This review concerns a 66-residue minibinder against the sulfotransferase domain-containing protein from Sphingomonadales. Nothing described here has been made or tested; the structures are computed and the binding effects are predictions.

Target sequence: MQEKAGLKVVWCLRHPGAFAESFLRKTEGFPFEDLASQPALLDMVGDDAEQVLVFARKRQSASMQAALLWRVVNGFAERHLLANPRTASVRQEEFIDAREDTAARLLAFVGGSRTPALRRFLADKFGSTEIDQGSGSYTSRDPRMAAEKWRVRLSPEDAAIVREMTGPLADRLGYGEDSWPR
Starting design: DEFDLADADDPVLIISDDPPDPSEGLAAYVFARRDGRERLVPLSSSGSPGRRFERAAELIERFLAR

Modelled complex:
Amino acid sequence: MQEKAGLKVVWCLRHPGAFAESFLRKTEGFPFEDLASQPALLDMVGDDAEQVLVFARKRQSASMQAALLWRVVNGFAERHLLANPRTASVRQEEFIDAREDTAARLLAFVGGSRTPALRRFLADKFGSTEIDQGSGSYTSRDPRMAAEKWRVRLSPEDAAIVREMTGPLADRLGYGEDSWPR
Amino acid sequence: DEFDLADADDPVLIISDDPPDPSEGLAAYVFARRDGRERLVPLSSSGSPGRRFERAAELIERFLAR
């Protein structure tokens, strides 16, 4: 008896500090009321639902918003995806440390090692040089810089807030104490 | 909702915490091969981040548990 082919999931995540630096630089906030207004979606948020309700009612600092949002997104993945054998995760930092092995593992997992669309997605997110340069002047030739600039650009105060709010989950996802600035 | 994963061969949902606009919270893409053709389709926002999160969760509930 054969199992039928089904959905596979690739979960891409990055350090909560990198997430927060990008959030603070690029946006004024996240509409937590959008999550809070739908009971089924709030159930999906799980243990963070009470904080989502608090943030929906009273605006919090940008660093707190970034931390909660990262926790909501990646807490969802931890609860619903990461134990499932049809899910593969990849941390942005793995592409820094083991680019070719990481890319090969993901392509083998999805069965699409020859698939231009998936290769382009990976290059866009993780800095491969195989990607189109015609429409954008940018190349992602230095993925280490892209993944690590938050260590310089995120203030110590904001990093401390983000670390406090995300630390337990971040540790479980492979971002332990050594991954944070002092 | 223009894309149905039940009609696709070997569907892959790609989820990222790095959307182009960080206020969106989540980026999601469906990669599928159908009739020998490959498609990578971003899950469209219906104008709110909550609905994108809901659509990703719906796809996961419908298809990942299988």

The starting design sits on the target in two main ways. Its first strand, P11 to I15, runs alongside the target's K8–C12 strand and pairs with it through backbone H-bonds. Its first helix lays F53, A57, I60 and L64 over a largely greasy surface that includes the target's L41, M44, V73, F76 and L81. Between these elements, the binder's D17 and D18 reach the target's R14, each with a salt bridge. On the far side, Y29 and F31 touch the target's F121 and A117, and E38 H-bonds to T115. This design is the first baseline, and a mutant replaces it only if it is predicted to bind better.

## Mutant 1: L13→I and F53→Y

After L13→I and F53→Y, the binder shows a predicted loss in affinity relative to the baseline, which stays in place. F53 sits on the helix against the target's L41, V72, V73 and F76. Y53 keeps L41 and V73 but trades V72 and F76 for F30 and L35. On the strand, I13 keeps its backbone pairing and L7 but drops V9. A likely reason is that tyrosine's polar hydroxyl suits this greasy pocket less well, though the pair doesn't show which mutation costs more.

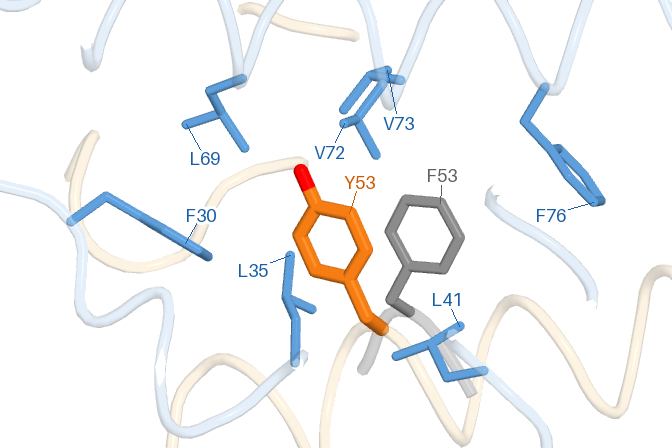
Close-up of F53→Y, with the old side chain in gray, the new one in orange, and target residues F30, L35, L41, L69, V72, V73 and F76 in blue. These views use one predicted model apiece and draw its polar contacts as dashes; the text follows the consensus of the predictions, so the two can differ.

## Mutant 2: D18→Y and S23→I

Should D18→Y and S23→I be adopted, the target is predicted to be held far more weakly, so the baseline is kept. D18 starts with a salt bridge to the target's R14 and a backbone H-bond to K125, while S23 rests on T27. In the mutant, neither new side chain can be placed with confidence, so there are no new contacts to interpret. Losing a negative charge beside R14 probably hurts, but the share owed to I23 is unknown.

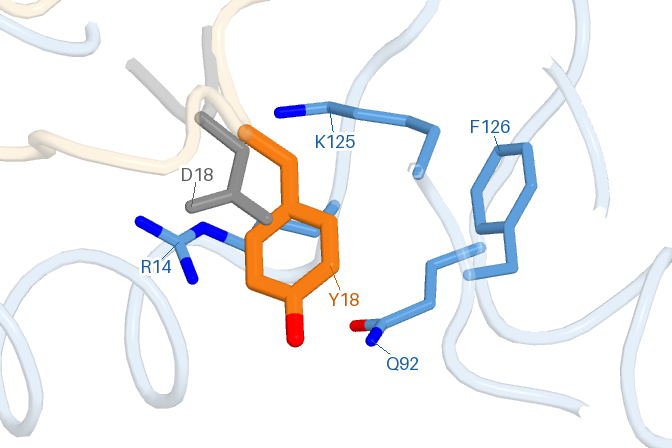
Close-up of D18→Y near target residues R14, Q92, K125 and F126.

## Mutant 3: F31→Q and R66→Y

Introducing F31→Q and R66→Y into the binder lowers its predicted affinity for the target, and the baseline stands. F31 packs against the target's A117 from the second strand; Q31 only grazes S113 and R114. R66, at the chain's end, has no lasting contact, and Y66 adds just a light touch on R86. The whole binder also shifts, and V12 loses V110 while L64 loses V9. Swapping a greasy ring for a polar side chain plausibly weakens this edge, but the shift blurs the cause.

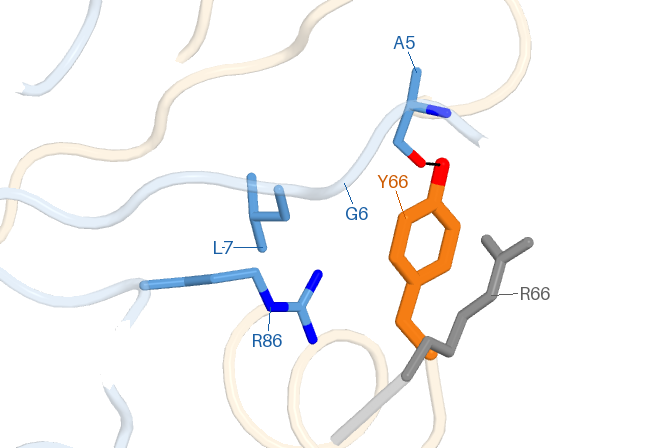
Close-up of R66→Y near target residues A5, G6, L7 and R86.

## Mutant 4: V12→I and F53→N

Consider V12→I and F53→N. Relative to the baseline, which is retained, the predicted affinity of this binder is lowered. The longer I12 reaches K8 and R114 on the target as well as V110, and E38 gains a salt bridge with R114. Meanwhile N53 has no steady contact where F53 covered L41, V72, V73 and F76, and nearby P49 lets go of F30 and P31. The likeliest reading is that a small polar side chain can't fill that greasy site, and that the gains on the strand side don't make up for it.

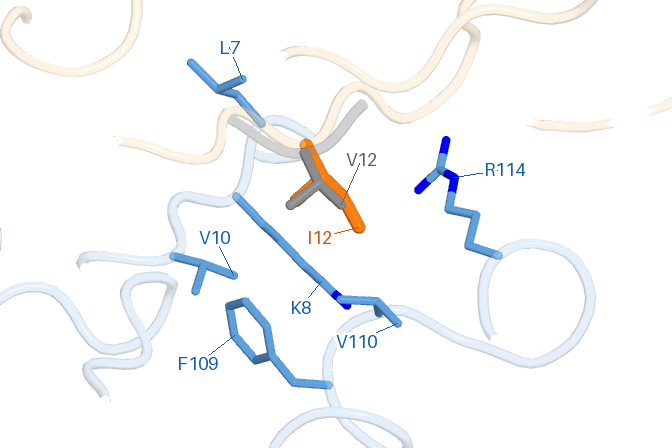
Close-up of V12→I near target residues L7, K8, V10, F109, V110 and R114.

## Mutant 5: E54→L

With the baseline as the reference, E54→L raises predicted affinity for the target and becomes the new baseline. Position 54 is on the helix, beside F53. Both the old glutamate and the new leucine only brush the target's Q38 and L41, so the direct contacts don't explain the gain. Farther away, F31 and E38 pick up R114, while V12 loses V110. One modest inference is that an uncharged, greasy side chain is more at ease beside L41 than a charged one.

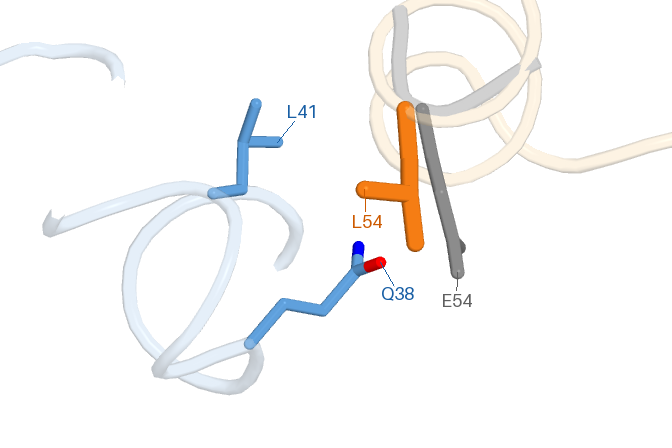
Close-up of E54→L near target residues Q38 and L41.

## Mutant 6: I14→L, D18→Y and A57→E

The I14→L, D18→Y and A57→E mutant looks, by prediction, like a far worse binder than the baseline, which carries on unchanged. L14 keeps the contacts of I14, with the target's V10 and F121. Y18 touches R14 and F126 and H-bonds to Q92, but the salt bridges from D18 to R14 and K125 are gone, and neighboring D17 loses its own bridge to R14. On the helix, E57 keeps M44 but drops F76. Lost charge pairing around R14 is a reasonable suspect, though E57 may contribute too.

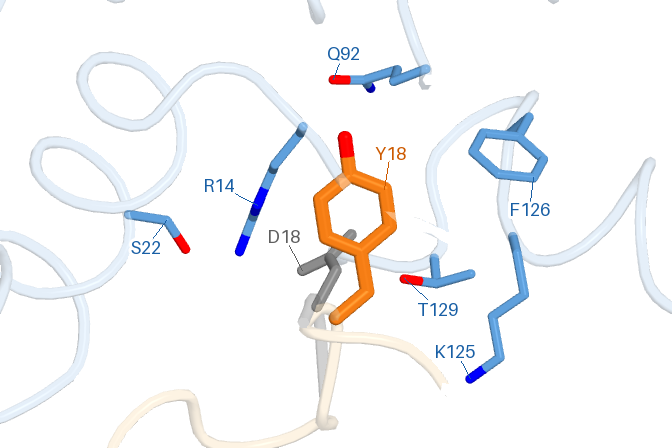
Close-up of D18→Y near target residues R14, S22, Q92, K125, F126 and T129.

## Mutant 7: I15→V, L40→D and L59→P

After I15→V, L40→D and L59→P, the binder shows a large predicted loss in affinity relative to the baseline, which remains. V15 keeps the backbone pairing with the target's V10 and C12 and also touches W11. P59, like L59, merely grazes L7. The clearest local change is at position 40: L40 packs on F121, whereas D40 only skims A117. A charged side chain is a poor match for an aromatic neighbor, which may explain part of the loss, but the three mutations can't be separated.

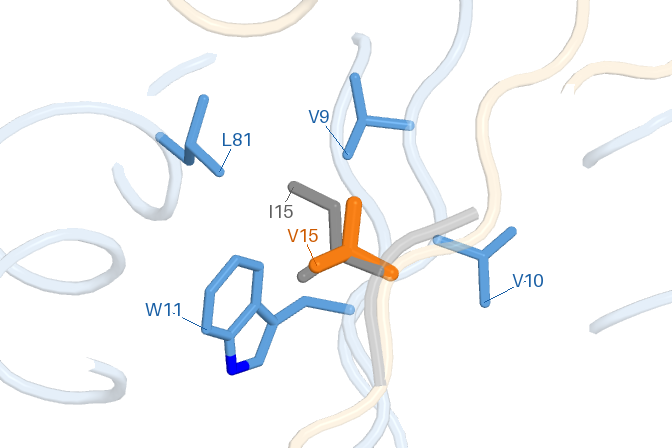
Close-up of I15→V near target residues V9, V10, W11 and L81.

## Mutant 8: D10→P, E38→P and G50→L

Should D10→P, E38→P and G50→L be adopted, the target is predicted to be held more weakly, and the baseline doesn't move. P10 adds a contact with the target's R114. P38 still touches S113 and R114 but can't keep E38's salt bridge with R114. L50 gains packing on D34, L35 and L41, yet the backbone H-bond from G50 to D34 disappears, as does the one from S48. The added packing seems not to repay the lost polar contacts, though no single mutation can be blamed.

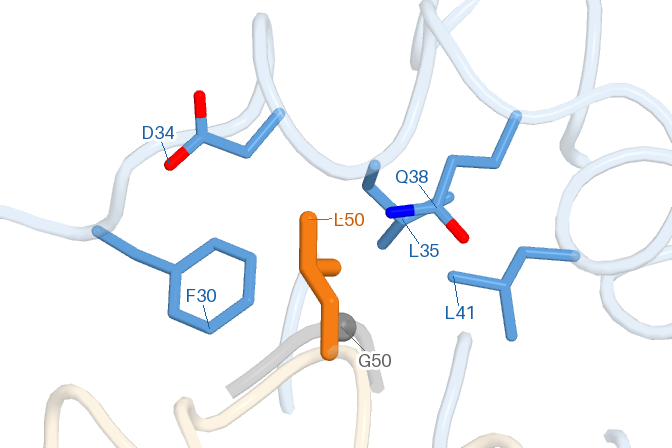
Close-up of G50→L near target residues F30, D34, L35, Q38 and L41.

## Mutant 9: D9→E and L64→M

Introducing D9→E and L64→M into the binder raises its predicted affinity for the target, and both mutations enter the baseline. L64, near the end of the helix, packs on the target's V9, N84 and R86. M64 keeps all three and adds L81 and T87, perhaps because its long, unbranched side chain reaches farther. E9 goes from no steady contact to a light touch on R114. The pair alone doesn't show how the gain divides.

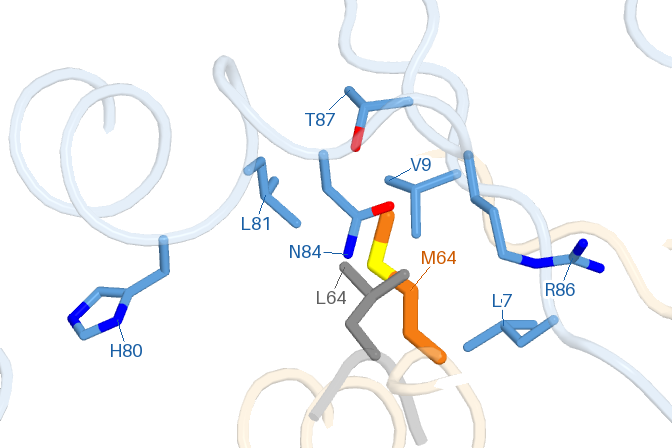
Close-up of L64→M near target residues L7, V9, H80, L81, N84, R86 and T87.

## Mutant 10: D10→E and D17→P

Consider D10→E and D17→P. Relative to the baseline, which is kept, the predicted affinity of this binder is lowered. E10 retains the backbone H-bond to the target's R114. D17 does much more: it pairs with C12 through the backbone, bridges R14, H-bonds to W70 and N74, and packs on L13 and F19. P17 keeps only a packing contact with C12. I14 and S16 gain contacts around F126, but proline probably gives up too much at position 17 without replacing it.

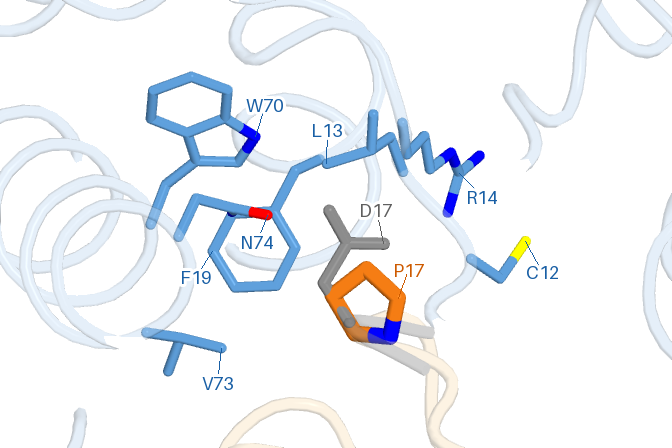
Close-up of D17→P near target residues C12, L13, R14, F19, W70, V73 and N74.

## Mutant 11: V12→I and D17→P

With the baseline as the reference, V12→I and D17→P lower predicted affinity for the target, and the pair is dropped. I12 holds on to the target's V110 and exchanges K8 for R114. P17 again touches only C12, without the H-bonds, the salt bridge or the F19 contact of D17. The same inference fits as before: proline leaves most of this site unused. I12 comes along in the same mutant, so its own effect stays open.

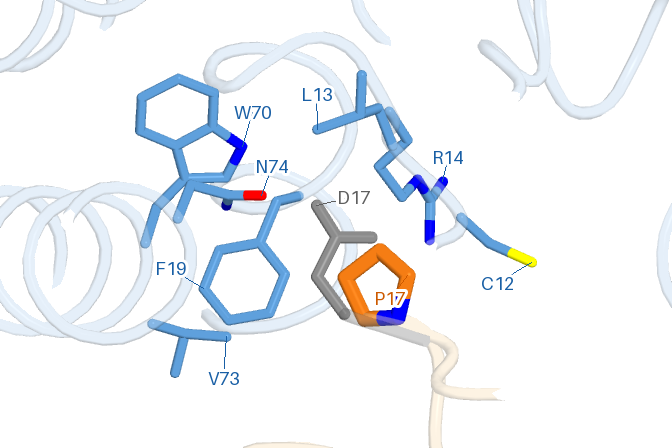
Close-up of D17→P, here alongside V12→I, near target residues C12, L13, R14, F19, W70, V73 and N74.

## Mutant 12: M64→L

The M64→L mutant looks, by prediction, like a worse binder than the baseline, so M64 stays. This single mutation undoes one half of an earlier pair while leaving E9 in place. L64 still packs on the target's V9, N84 and R86 but loses L81 and T87. That supports methionine's longer reach as the useful feature here. Contacts also shift elsewhere, with E38 moving from R114 toward T115, so the local loss may not be the whole story.

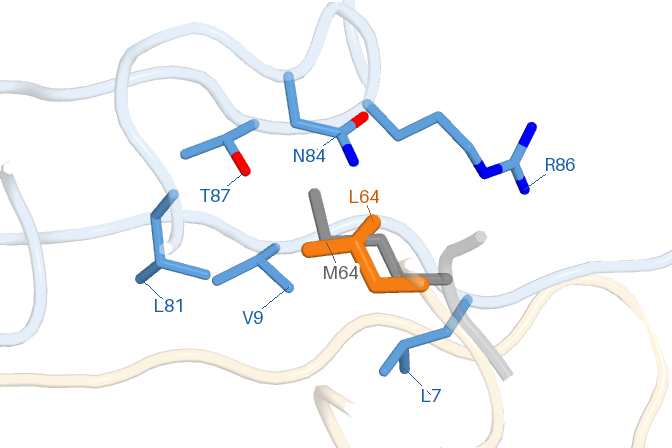
Close-up of M64→L near target residues L7, V9, L81, N84, R86 and T87.

## Mutant 13: E24→D and L40→Y

After E24→D and L40→Y, the binder shows predicted parity in affinity with the baseline, which is left as it was. D24 brushes the target's F30 just as E24 does. Y40 still packs on F121, as L40 does, plausibly because an aromatic ring suits an aromatic neighbor about as well as a greasy chain. E38 gives up its salt bridge with R114 and H-bonds to T115 instead, with no clear net effect.

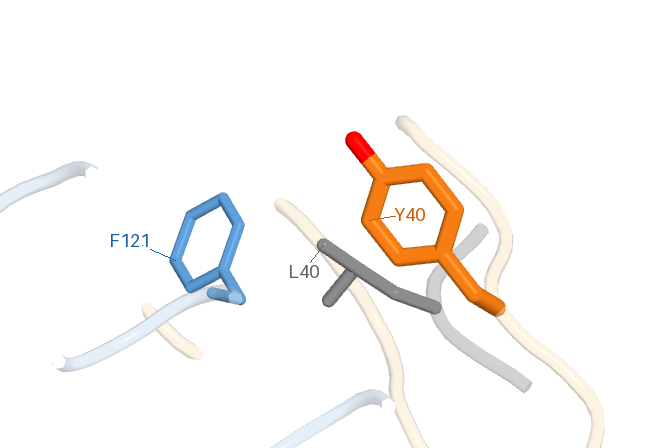
Close-up of L40→Y near target residue F121.

## Mutant 14: I14→F, I15→L and D17→L

Should I14→F, I15→L and D17→L be adopted, the target is predicted to be held more tightly, and all three join the baseline. F14 keeps the target's V10 and F121 and adds V110, L118, L122 and F126. L15 keeps its backbone pairing and V9, and gains W11. L17 surrenders every polar contact of D17, including the salt bridge with R14, but packs on F19, L69, W70 and V73. Broader greasy contact is the likely source of the gain; how the three share it is unresolved.

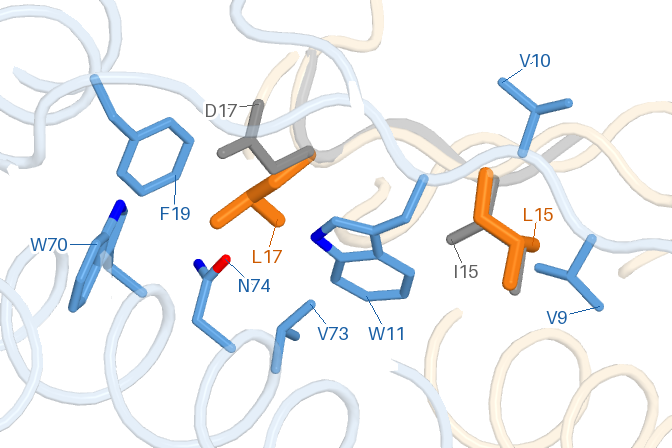
Close-up of D17→L and I15→L near target residues V9, V10, W11, F19, W70, V73 and N74.

## Mutant 15: D21→N, F53→V and A65→H

Introducing D21→N, F53→V and A65→H into the binder sharply lowers its predicted affinity for the target, and the baseline holds. N21 grazes the target's K26 and T27 exactly as D21 does, and H65 adds only faint touches on Q2, H80 and N84. At position 53, valine keeps L41 but loses V73 and F76. Valine is greasy but small, so it probably leaves the pocket underfilled, although the other two mutations can't be cleared.

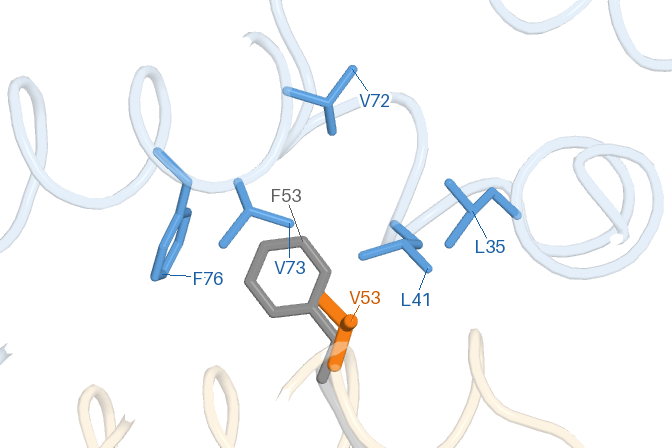
Close-up of F53→V near target residues L35, L41, V72, V73 and F76.

## Mutant 16: L54→N

Consider L54→N. Relative to the baseline, which keeps its leucine, the predicted affinity of this binder is lowered. L54 now packs on the target's M44, while N54 turns to Q38 and L41 instead. Since this is the only mutation, the loss belongs to position 54, and the likely reason is that a polar amide replaces a greasy contact with methionine.

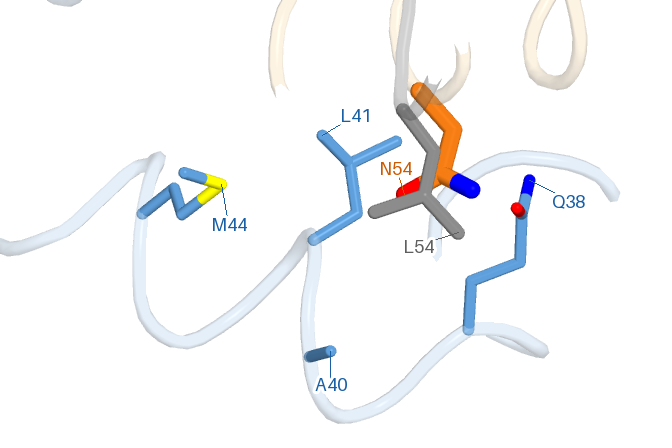
Close-up of L54→N near target residues Q38, A40, L41 and M44.

## Mutant 17: V12→I, P19→E and P20→D

With the baseline as the reference, V12→I, P19→E and P20→D keep predicted affinity for the target about level, and the baseline is unchanged. I12 holds the same target residues as V12, K8 and V110. E19 gains a salt bridge with R14 and a backbone H-bond to K26, where P19 has no steady contact; D20 still only brushes K26. The contacts don't explain why the new salt bridge brings no visible benefit.

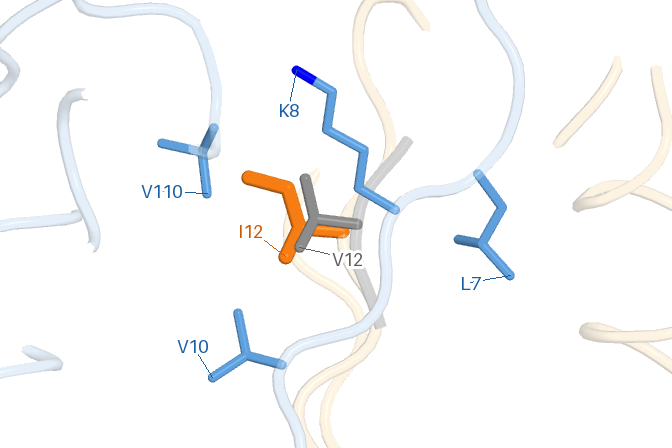
Close-up of V12→I near target residues L7, K8, V10 and V110.

## Mutant 18: Y29→H

The Y29→H mutant looks, by prediction, like neither a better nor a worse binder than the baseline, which therefore keeps Y29. Both side chains pack on the target's F121, and histidine's aromatic ring plausibly stands in for tyrosine's. S16 loses its contact with F126, at no evident cost.

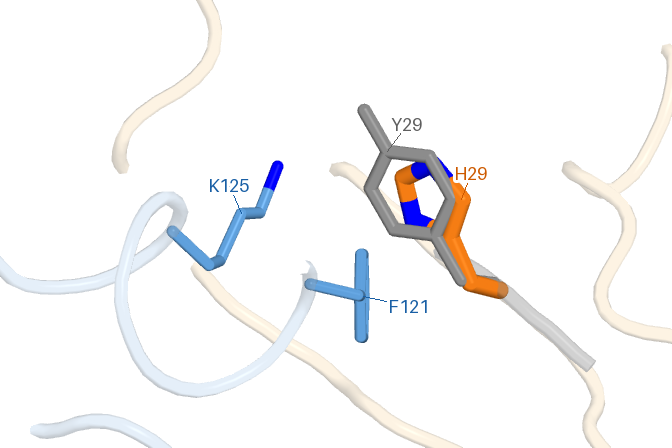
Close-up of Y29→H near target residues F121 and K125.

## The overall best

The best design is the baseline set by mutant 14. It differs from the start by D9→E, I14→F, I15→L, D17→L, E54→L and L64→M, and is predicted to bind far more tightly than the starting design.

Final design: DEFDLADAEDPVLFLSLDPPDPSEGLAAYVFARRDGRERLVPLSSSGSPGRRFLRAAELIERFMAR

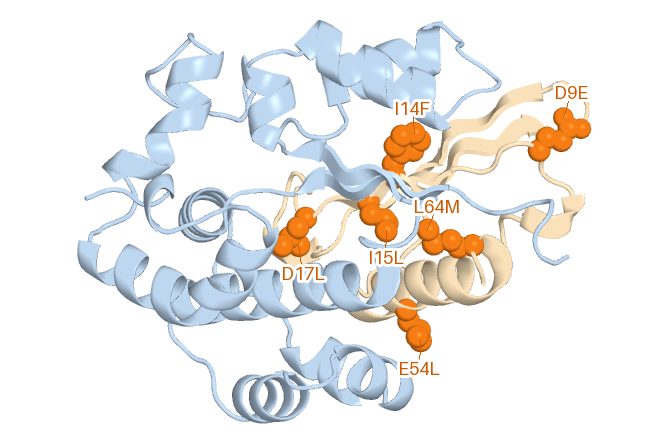
The whole final complex, with the target in pale blue, the binder in pale orange, and the side chains that differ from the start as orange spheres.

## What this target wants from a binder

The predictions favor a strand that pairs with the target's K8–C12 backbone and carries large greasy side chains. F14, L15 and L17 arrive together, so their separate worth is unknown, but between them they cover V9, W11, F19, W70, V73, F121 and F126. Proline at position 17 is best avoided: it appears in two weaker mutants and makes little contact in either.

On the helix, phenylalanine is favored at position 53, over L41, V73 and F76. Tyrosine, asparagine and valine all appear there in weaker mutants, though always with other mutations. The evidence is cleaner at position 54, where leucine is favored over both glutamate and asparagine, and at position 64, where methionine is favored over leucine. A57 fits against M44 and F76; glutamate there is seen only in a much weaker combination.

Charge still has a place near R14. The predictions favor keeping D18, since both mutants with Y18 fare far worse, albeit in company. An extra acid at position 19 shows no benefit. E38 can serve R114 or T115, and its replacement by proline appears only in a weaker combination.

Facing F121, position 40 seems to accept leucine or tyrosine, and position 29 tyrosine or histidine; aspartate at 40 looks risky. Valine is a safe choice at position 12, with isoleucine showing no demonstrated advantage. Overall, the predictions favor filling the greasy surfaces fully and saving charge for the places where the target offers a partner.